# Shaping a nanobody against Group-specific protein

How can a nanobody grip a surface that is both oily and charged? The site on Group-specific protein is largely helical, with aromatic and aliphatic side chains lying beside several glutamates and an arginine. A binder has to cover the nonpolar patches while leaving charged groups either a partner or access to water.

All structures and binding effects here are computational predictions, with no experimental measurement behind them.

Target sequence: MQTVEDYLSFLHTKGFKLSEEAQGFIMFGQGYTGASDGIVNAAIEATIKHQLQFDGSYFVALLERLKEEEITDKKSAKAFMRKLQA

Starting nanobody: QWQLVESGGGLVQAGGSLRLSCTASGFTLSRAVVGWYRQTAGNEREWVAAIARLGGTIYADSVKGRFTISRDNAKNTVYLQMNSLKPEDTAVYYCAAYYLGSRGDLGLYEYWGQGTPVTVSS

Backbone model:
Amino acid sequence: MQTVEDYLSFLHTKGFKLSEEAQGFIMFGQGYTGASDGIVNAAIEATIKHQLQFDGSYFVALLERLKEEEITDKKSAKAFMRKLQA
Amino acid sequence: QWQLVESGGGLVQAGGSLRLSCTASGFTLSRAVVGWYRQTAGNEREWVAAIARLGGTIYADSVKGRFTISRDNAKNTVYLQMNSLKPEDTAVYYCAAYYLGSRGDLGLYEYWGQGTPVTVSS
């Protein structure tokens, strides 16, 4: 199971160093929605792929939509976000 | 049709205050994550503050303690109260809303206002 901290470190090794501000949005979104690390990591990935950069408001909106849909596992979250962003 | 309109900008002396408004029509802001952004000439748009659908707020470090974002659902309006203004706060301020569709709606909608200029002079 990959924590948010591990995923951010992984992104850094791939050349994606998220700003301190972006990291604040991620911590806020996770605490605010109660999303698991897997859900948060999937939403970060989806935000970057869709926006080609990290947009904190878009990220929080994704987490809120996943919560509204009662999606609690990473695989389902990825599948749902792929359909949402198509 | 949707519309997102900012107002409340203007000229103010350093140390002064302004309250910006962001009013939606055609959709409900209470179902949106709303952010305030600002932009100076020749620079990228900079995030300032956001309010989540269920009421949580977050601020950029540069405005924390001076700016307050709030929501009035009855007026379908989000406010940015800006206190202790500094010349470096001079910018065009934009609101943006990320609207969550209802269940069954696969869309996540993004709306932007036209911007309201703020000038802070010393």
């Amino acid at each position: 199971m990959q924590t948010v901290e591990d995923y951010l470190s992984f992104l850094h090794t791939k050349g994606f160093k998220l700003s301190e501000e972006a990291q604040g949005f991620i911590m806020f979104g996770q605490g605010y929605t109660g999303a698991s690390d897997g859900i948060v990591n999937a939403a970060i990935e989806a935000t970057i792929k869709h926006q080609l950069q990290f947009d904190g408001s878009y990220f929080v909106a994704l987490l809120e939509r996943l919560k509204e849909e009662e999606i609690t596992d990473k695989k389902s979250a990825k599948a749902f976000m792929r359909k949402l962003q198509a | 049709q949707w519309q997102l309109v900012e107002s409340g900008g203007g000229l103010v002396q350093a140390g002064g205050s302004l309250r910006l408004s962001c009013t939606a029509s055609g959709f409900t802001l209470s179902r949106a994550v709303v952010g305030w952004y600002r932009q100076t000439a020749g620079n990228e748009r900079e995030w300032v503050a956001a309010i989540a659908r269920l009421g949580g707020t977050i601020y950029a470090d540069s405005v924390k303690g001076r700016f307050t974002i709030s929501r009035d659902n009855a007026k379908n309006t989000v406010y940015l109260q800006m206190n202790s203004l500094k010349p470096e706060d001079t910018a065009v301020y934009y609101c943006a809303a990320y609207y969550l569709g209802s269940r069954g709606d696969l869309g996540l909608y993004e709306y932007w206002g036209q911007g309201t200029p703020v000038t802070v002079s010393s």

Residues are numbered sequentially along each chain, without an antibody numbering scheme. Each design is compared with the current lead, initially the starting nanobody.

## L106Y

The binder's L106, in CDR3, only grazes target R65 and L84. What does a tyrosine do here?

The substitution is predicted to be neutral and is not kept. Y106 rests against target F80 and K83, apparently with no net advantage over leucine.

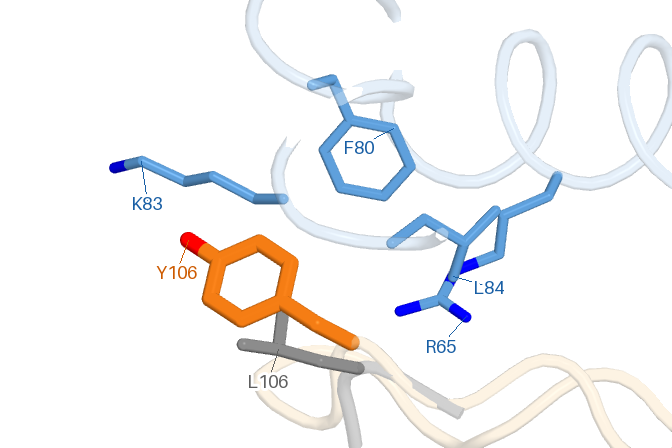
L106Y near target R65, F80, K83 and L84, with the old side chain gray, the new one orange and target residues blue. The close-ups each come from a single predicted structure, whose polar contacts are dashed; a bond that most other predictions lack is treated as absent in the text.

## G56V

In CDR2, the binder's G56 makes only glancing contact with target F28 and Y32. What happens when it becomes valine?

Predicted binding is about the same, so glycine stays. V56 packs against both rings, and binder R53 gains a salt bridge to target E68. These added contacts do not explain the unchanged result.

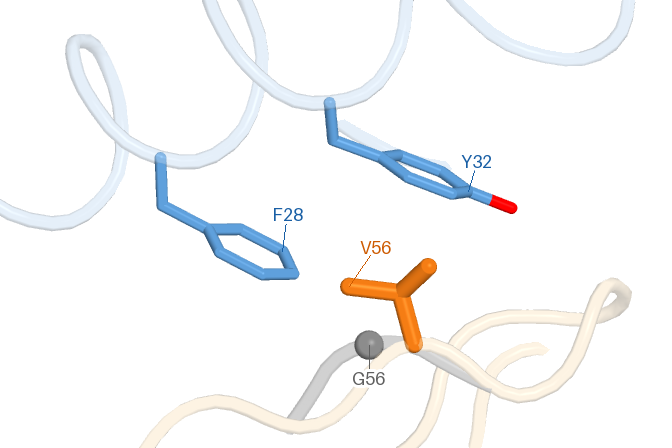
G56V beside target F28 and Y32.

## V33T

The binder's V33, in CDR1, sits against target S57, V60 and A61. How does threonine, similar in shape but polar, compare?

It makes little predicted difference, and the current lead stands. T33 still touches target S57 and V60 and hydrogen-bonds to E64, but loses A61, while binder R31 loses its salt bridge to target E68. The gains and losses may cancel.

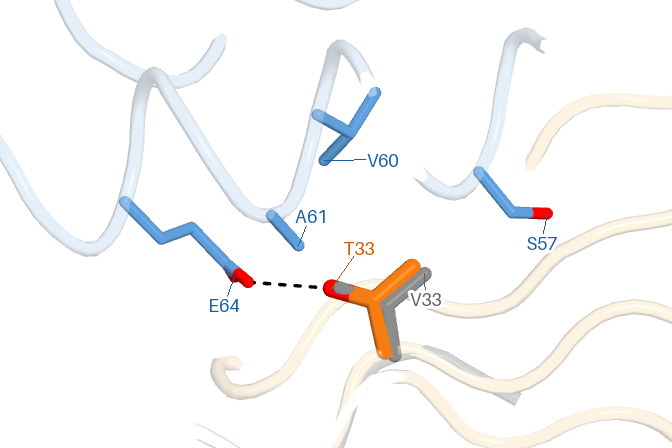
V33T with target S57, V60, A61 and E64.

## L100I

L100 in the binder's CDR3 lies against target A61, E64 and R65. Does moving its branch point, as isoleucine does, matter?

This design is predicted to bind about as well, and leucine is retained. I100 contacts target A61, L62, R65 and L84, and binder R53 gains a salt bridge to target E68. Either isomer seems to fit.

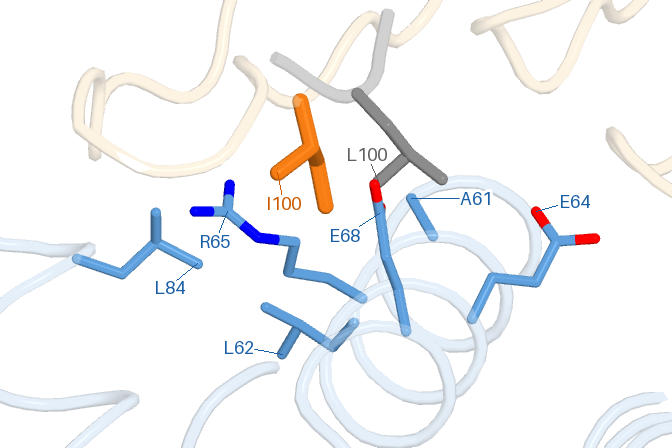
L100I among target A61, L62, E64, R65, E68 and L84.

## V33H

What if the binder's V33, resting on target S57, V60 and A61, becomes histidine?

The result is a poorer predicted binder and is set aside. No reliable pose emerges, so its contacts are unknown. Since threonine is tolerated, the ring's bulk is a likelier problem than polarity alone.

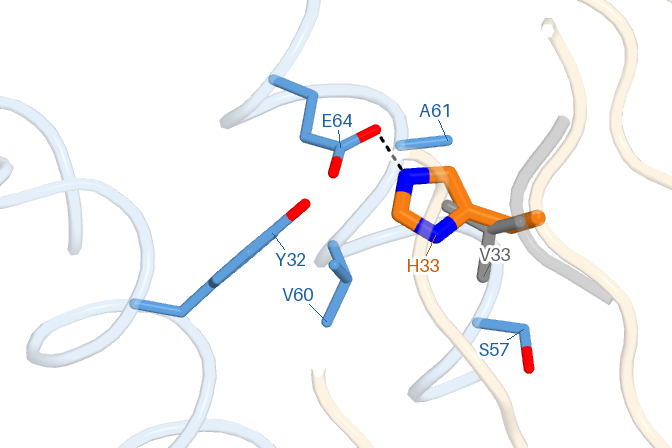
V33H with target Y32, S57, V60, A61 and E64.

## R103E

The binder's R103, in CDR3, brushes target E68 and E69. What follows from reversing its charge with glutamate?

The substitution is predicted to be strongly beneficial, and this design becomes the current lead. E103 has no stable target contact, and binder R31 now lies near the like-charged target R65. Neither explains the gain, which is surprising beside acidic residues. An indirect effect on the loop's conformation is possible.

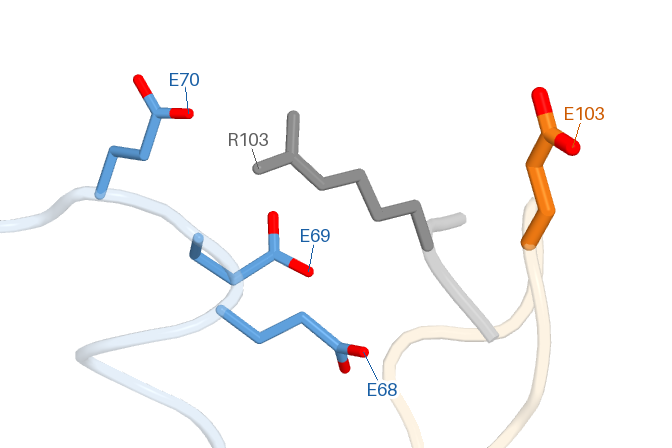
R103E near target E68, E69 and E70.

## G107Q

G107 in the binder's CDR3 forms a backbone hydrogen bond with target R65. How does glutamine fare in its place?

It gives a much poorer predicted binder and is dropped. Q107 lacks that bond and only skims target L84. Binder L100 loses its packing against target E64, and binder R31 is no longer near target R65. Glycine probably permits a loop shape that a larger residue disturbs.

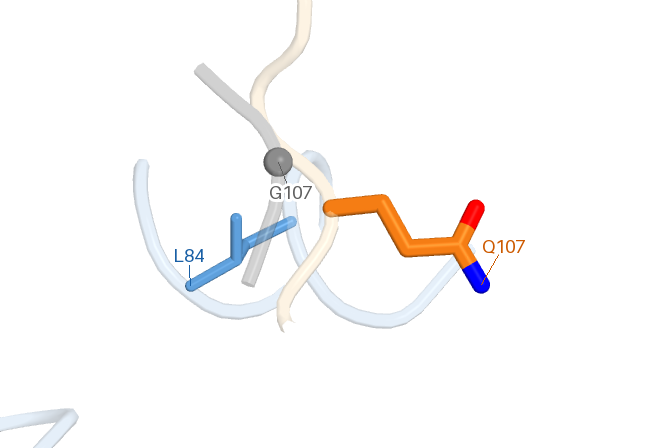
G107Q beside target L84.

## D105W

The binder's D105, also in CDR3, makes a backbone hydrogen bond to target R65 in the starting complex. What does tryptophan do here?

The predicted effect is strongly deleterious, so aspartate remains. The variant cannot be placed confidently on the target. Exchanging a small acid for a bulky ring may reshape the loop.

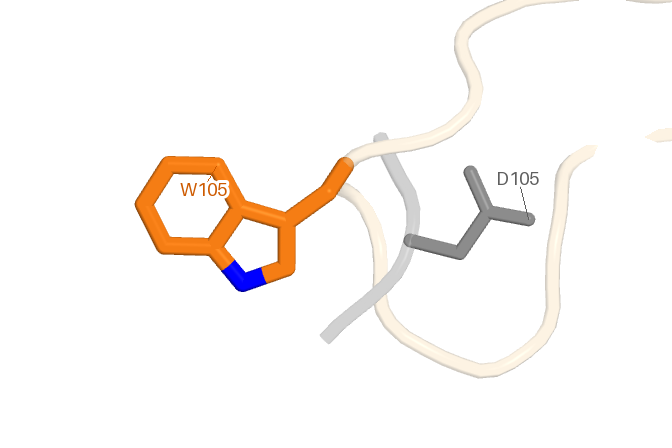
D105W laid onto the earlier design's pose, with no target residue close enough to draw.

## R31N

In CDR1, the binder's R31 forms a salt bridge with target E68 but also sits near the positive target R65. How does uncharged asparagine compare?

This design is a far poorer predicted binder, and arginine stays. N31 makes no lasting contact with the target, suggesting that the salt bridge is worth more than relief from the nearby repulsion.

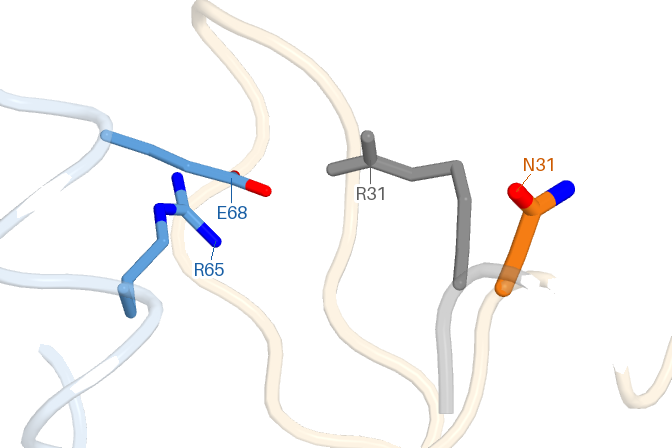
R31N with target R65 and E68.

## L106R

In the current lead, the binder's L106 lies against target E69 and F80. What happens with arginine at this CDR3 position?

The design is a better predicted binder and becomes the current lead, carrying R103E+L106R. R106 keeps both contacts and adds a salt bridge to target E69. Its hydrocarbon stem probably stands in for leucine, while its tip supplies a charge that neither leucine nor tyrosine offers.

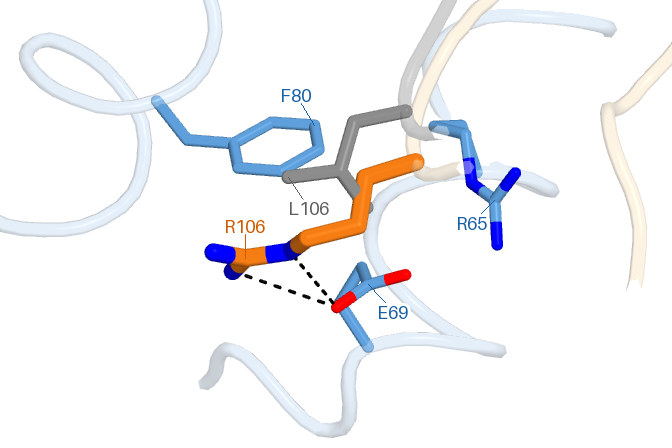
L106R with target R65, E69 and F80.

## I58S

The binder's I58, in CDR2, leans on target F25 and F28. What is the effect of a small, polar serine?

The substitution is predicted to be deleterious and is not adopted. S58 still touches both rings, but binder W47 loses contact with target E21, and binder A52 with target F28. Serine likely covers this aromatic patch less well.

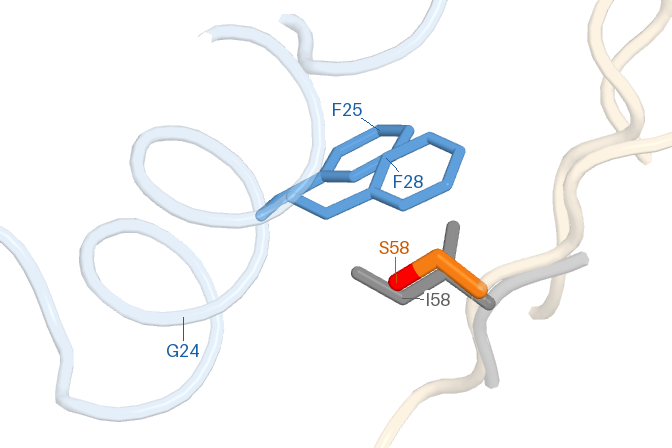
I58S near target G24, F25 and F28.

## A50H

A50 in the binder's CDR2 sets its methyl group against target F25. What does histidine bring?

It yields a much poorer predicted binder, so alanine is kept. H50 touches target F25 and S57 and hydrogen-bonds to S57, contacts that do not account for the loss. Crowding, or burial of a polar ring, may outweigh them.

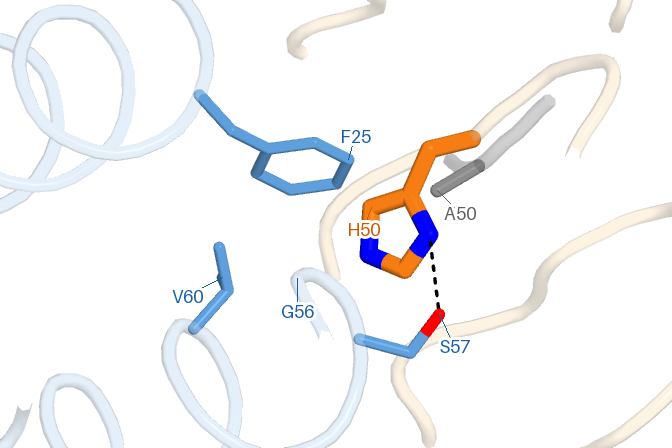
A50H among target F25, G56, S57 and V60.

## G35N

The binder's G35, in CDR1, just reaches target S57. How does the design respond to asparagine?

The substitution is predicted to be highly deleterious and is discarded. There is no dependable pose to inspect, but the interface may leave too little room for this side chain.

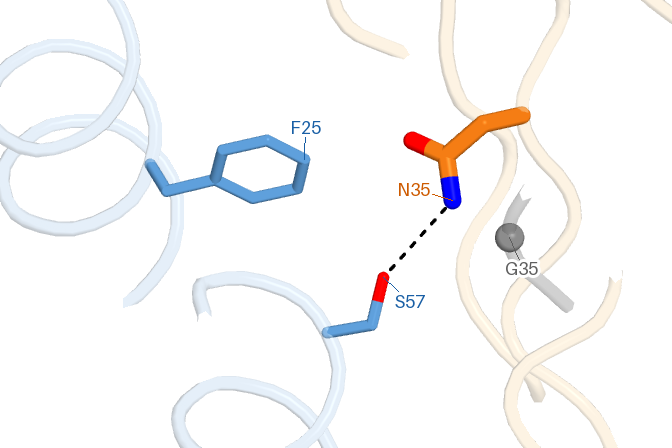
G35N with target F25 and S57.

## V33Y

The binder's V33 still contacts target S57, V60 and A61. What comes of placing tyrosine there?

A far poorer predicted binder results, and valine stays. Its placement on the target is uncertain. Taken with threonine and histidine, tyrosine suggests a space suited to small, branched side chains and too tight for rings.

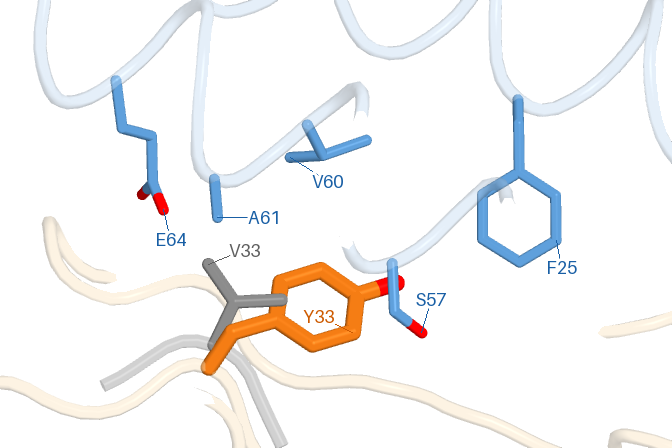
V33Y with target F25, S57, V60, A61 and E64.

## Y98K

Y98 in the binder's CDR3 hydrogen-bonds to target D55 and nestles against S57, Y58 and A61. How does positively charged lysine perform?

The predicted effect is severely deleterious, and the current lead is unchanged. No convincing pose is found. Lysine could in principle pair with target D55, but it probably cannot replace the ring's broad packing surface.

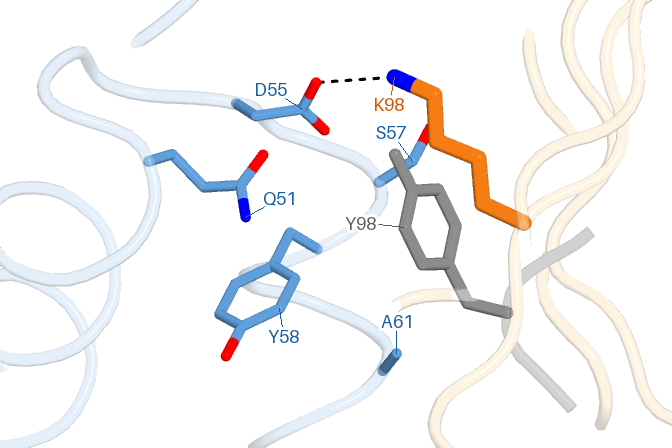
Y98K near target Q51, D55, S57, Y58 and A61.

## R53Y

The binder's R53, in CDR2, forms salt bridges with target E64 and E68, and also meets E64 through packing and a backbone hydrogen bond. What changes with tyrosine?

The design is a much poorer predicted binder and is not carried forward. Y53 keeps the packing and backbone bond and hydrogen-bonds to target E68, but both salt bridges vanish. Binder L54 and G55 gain contacts, while binder A52, L100 and R106 lose some. Neutral hydrogen bonds seem an inadequate replacement for charge pairing here.

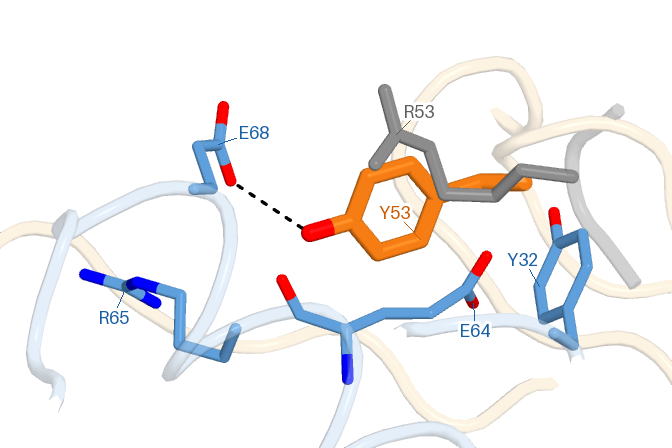
R53Y with target Y32, E64, R65 and E68.

## R106W

The binder's R106 lies along target E69 and F80, forming a salt bridge with E69. What if it becomes tryptophan?

This substitution is predicted to be strongly deleterious, so arginine remains. W106 lies against target F80, K83 and L84 but leaves E69, and binder R53 loses its packing and salt bridge with target E64. As with tyrosine, aromatic contact here seems to add little, and it now comes at the expense of charge pairs.

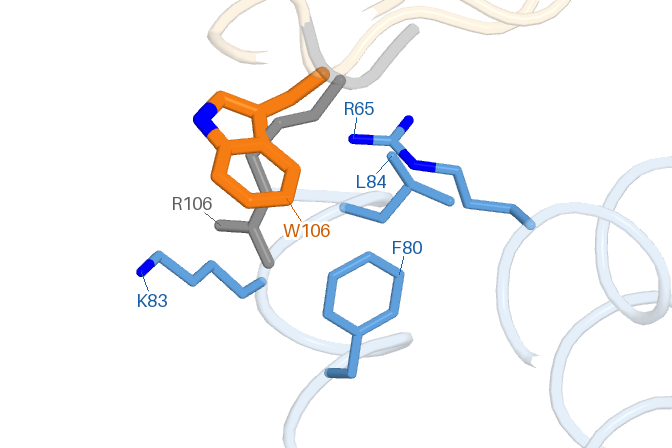
R106W with target R65, F80, K83 and L84, the old binder laid onto the new pose.

## R103E+L106R

Which design comes out best overall? R103E+L106R is a far better predicted binder than the starting nanobody, although confidence in its modelled interface is only moderate.

Final nanobody: QWQLVESGGGLVQAGGSLRLSCTASGFTLSRAVVGWYRQTAGNEREWVAAIARLGGTIYADSVKGRFTISRDNAKNTVYLQMNSLKPEDTAVYYCAAYYLGSEGDRGLYEYWGQGTPVTVSS

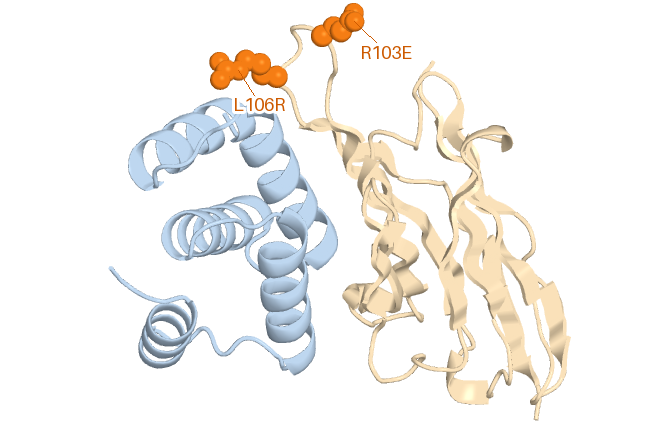
The whole final complex, with the target pale blue, the binder pale orange and the R103E+L106R side chains as orange spheres.

## What does this target want from a binder?

The predictions favor a close-fitting, mostly nonpolar core. Binder I58 covers target F25 and F28, and binder Y98 combines ring packing with a hydrogen bond to target D55. Binder Y37, W47, L54 and L108 also make contacts, though no substitution tests them. Small residues are preferred at binder positions 33 (valine or threonine), 35 (glycine) and 50 (alanine), while position 100 accepts leucine or isoleucine.

Around that core, the predictions favor binder arginines at 31, 53 and 106, facing the target's acidic stretch of E64, E68 and E69. Positive charge is not favored everywhere: binder position 103 does much better with glutamate, for reasons the contacts leave open. Binder D105 and G107 are best retained, possibly for the shape of CDR3.

The changes to avoid are adding rings or other bulk at the small core positions, shrinking the hydrophobic cover, and trading salt bridges for neutral contacts. Extra contacts alone do not make a better predicted binder.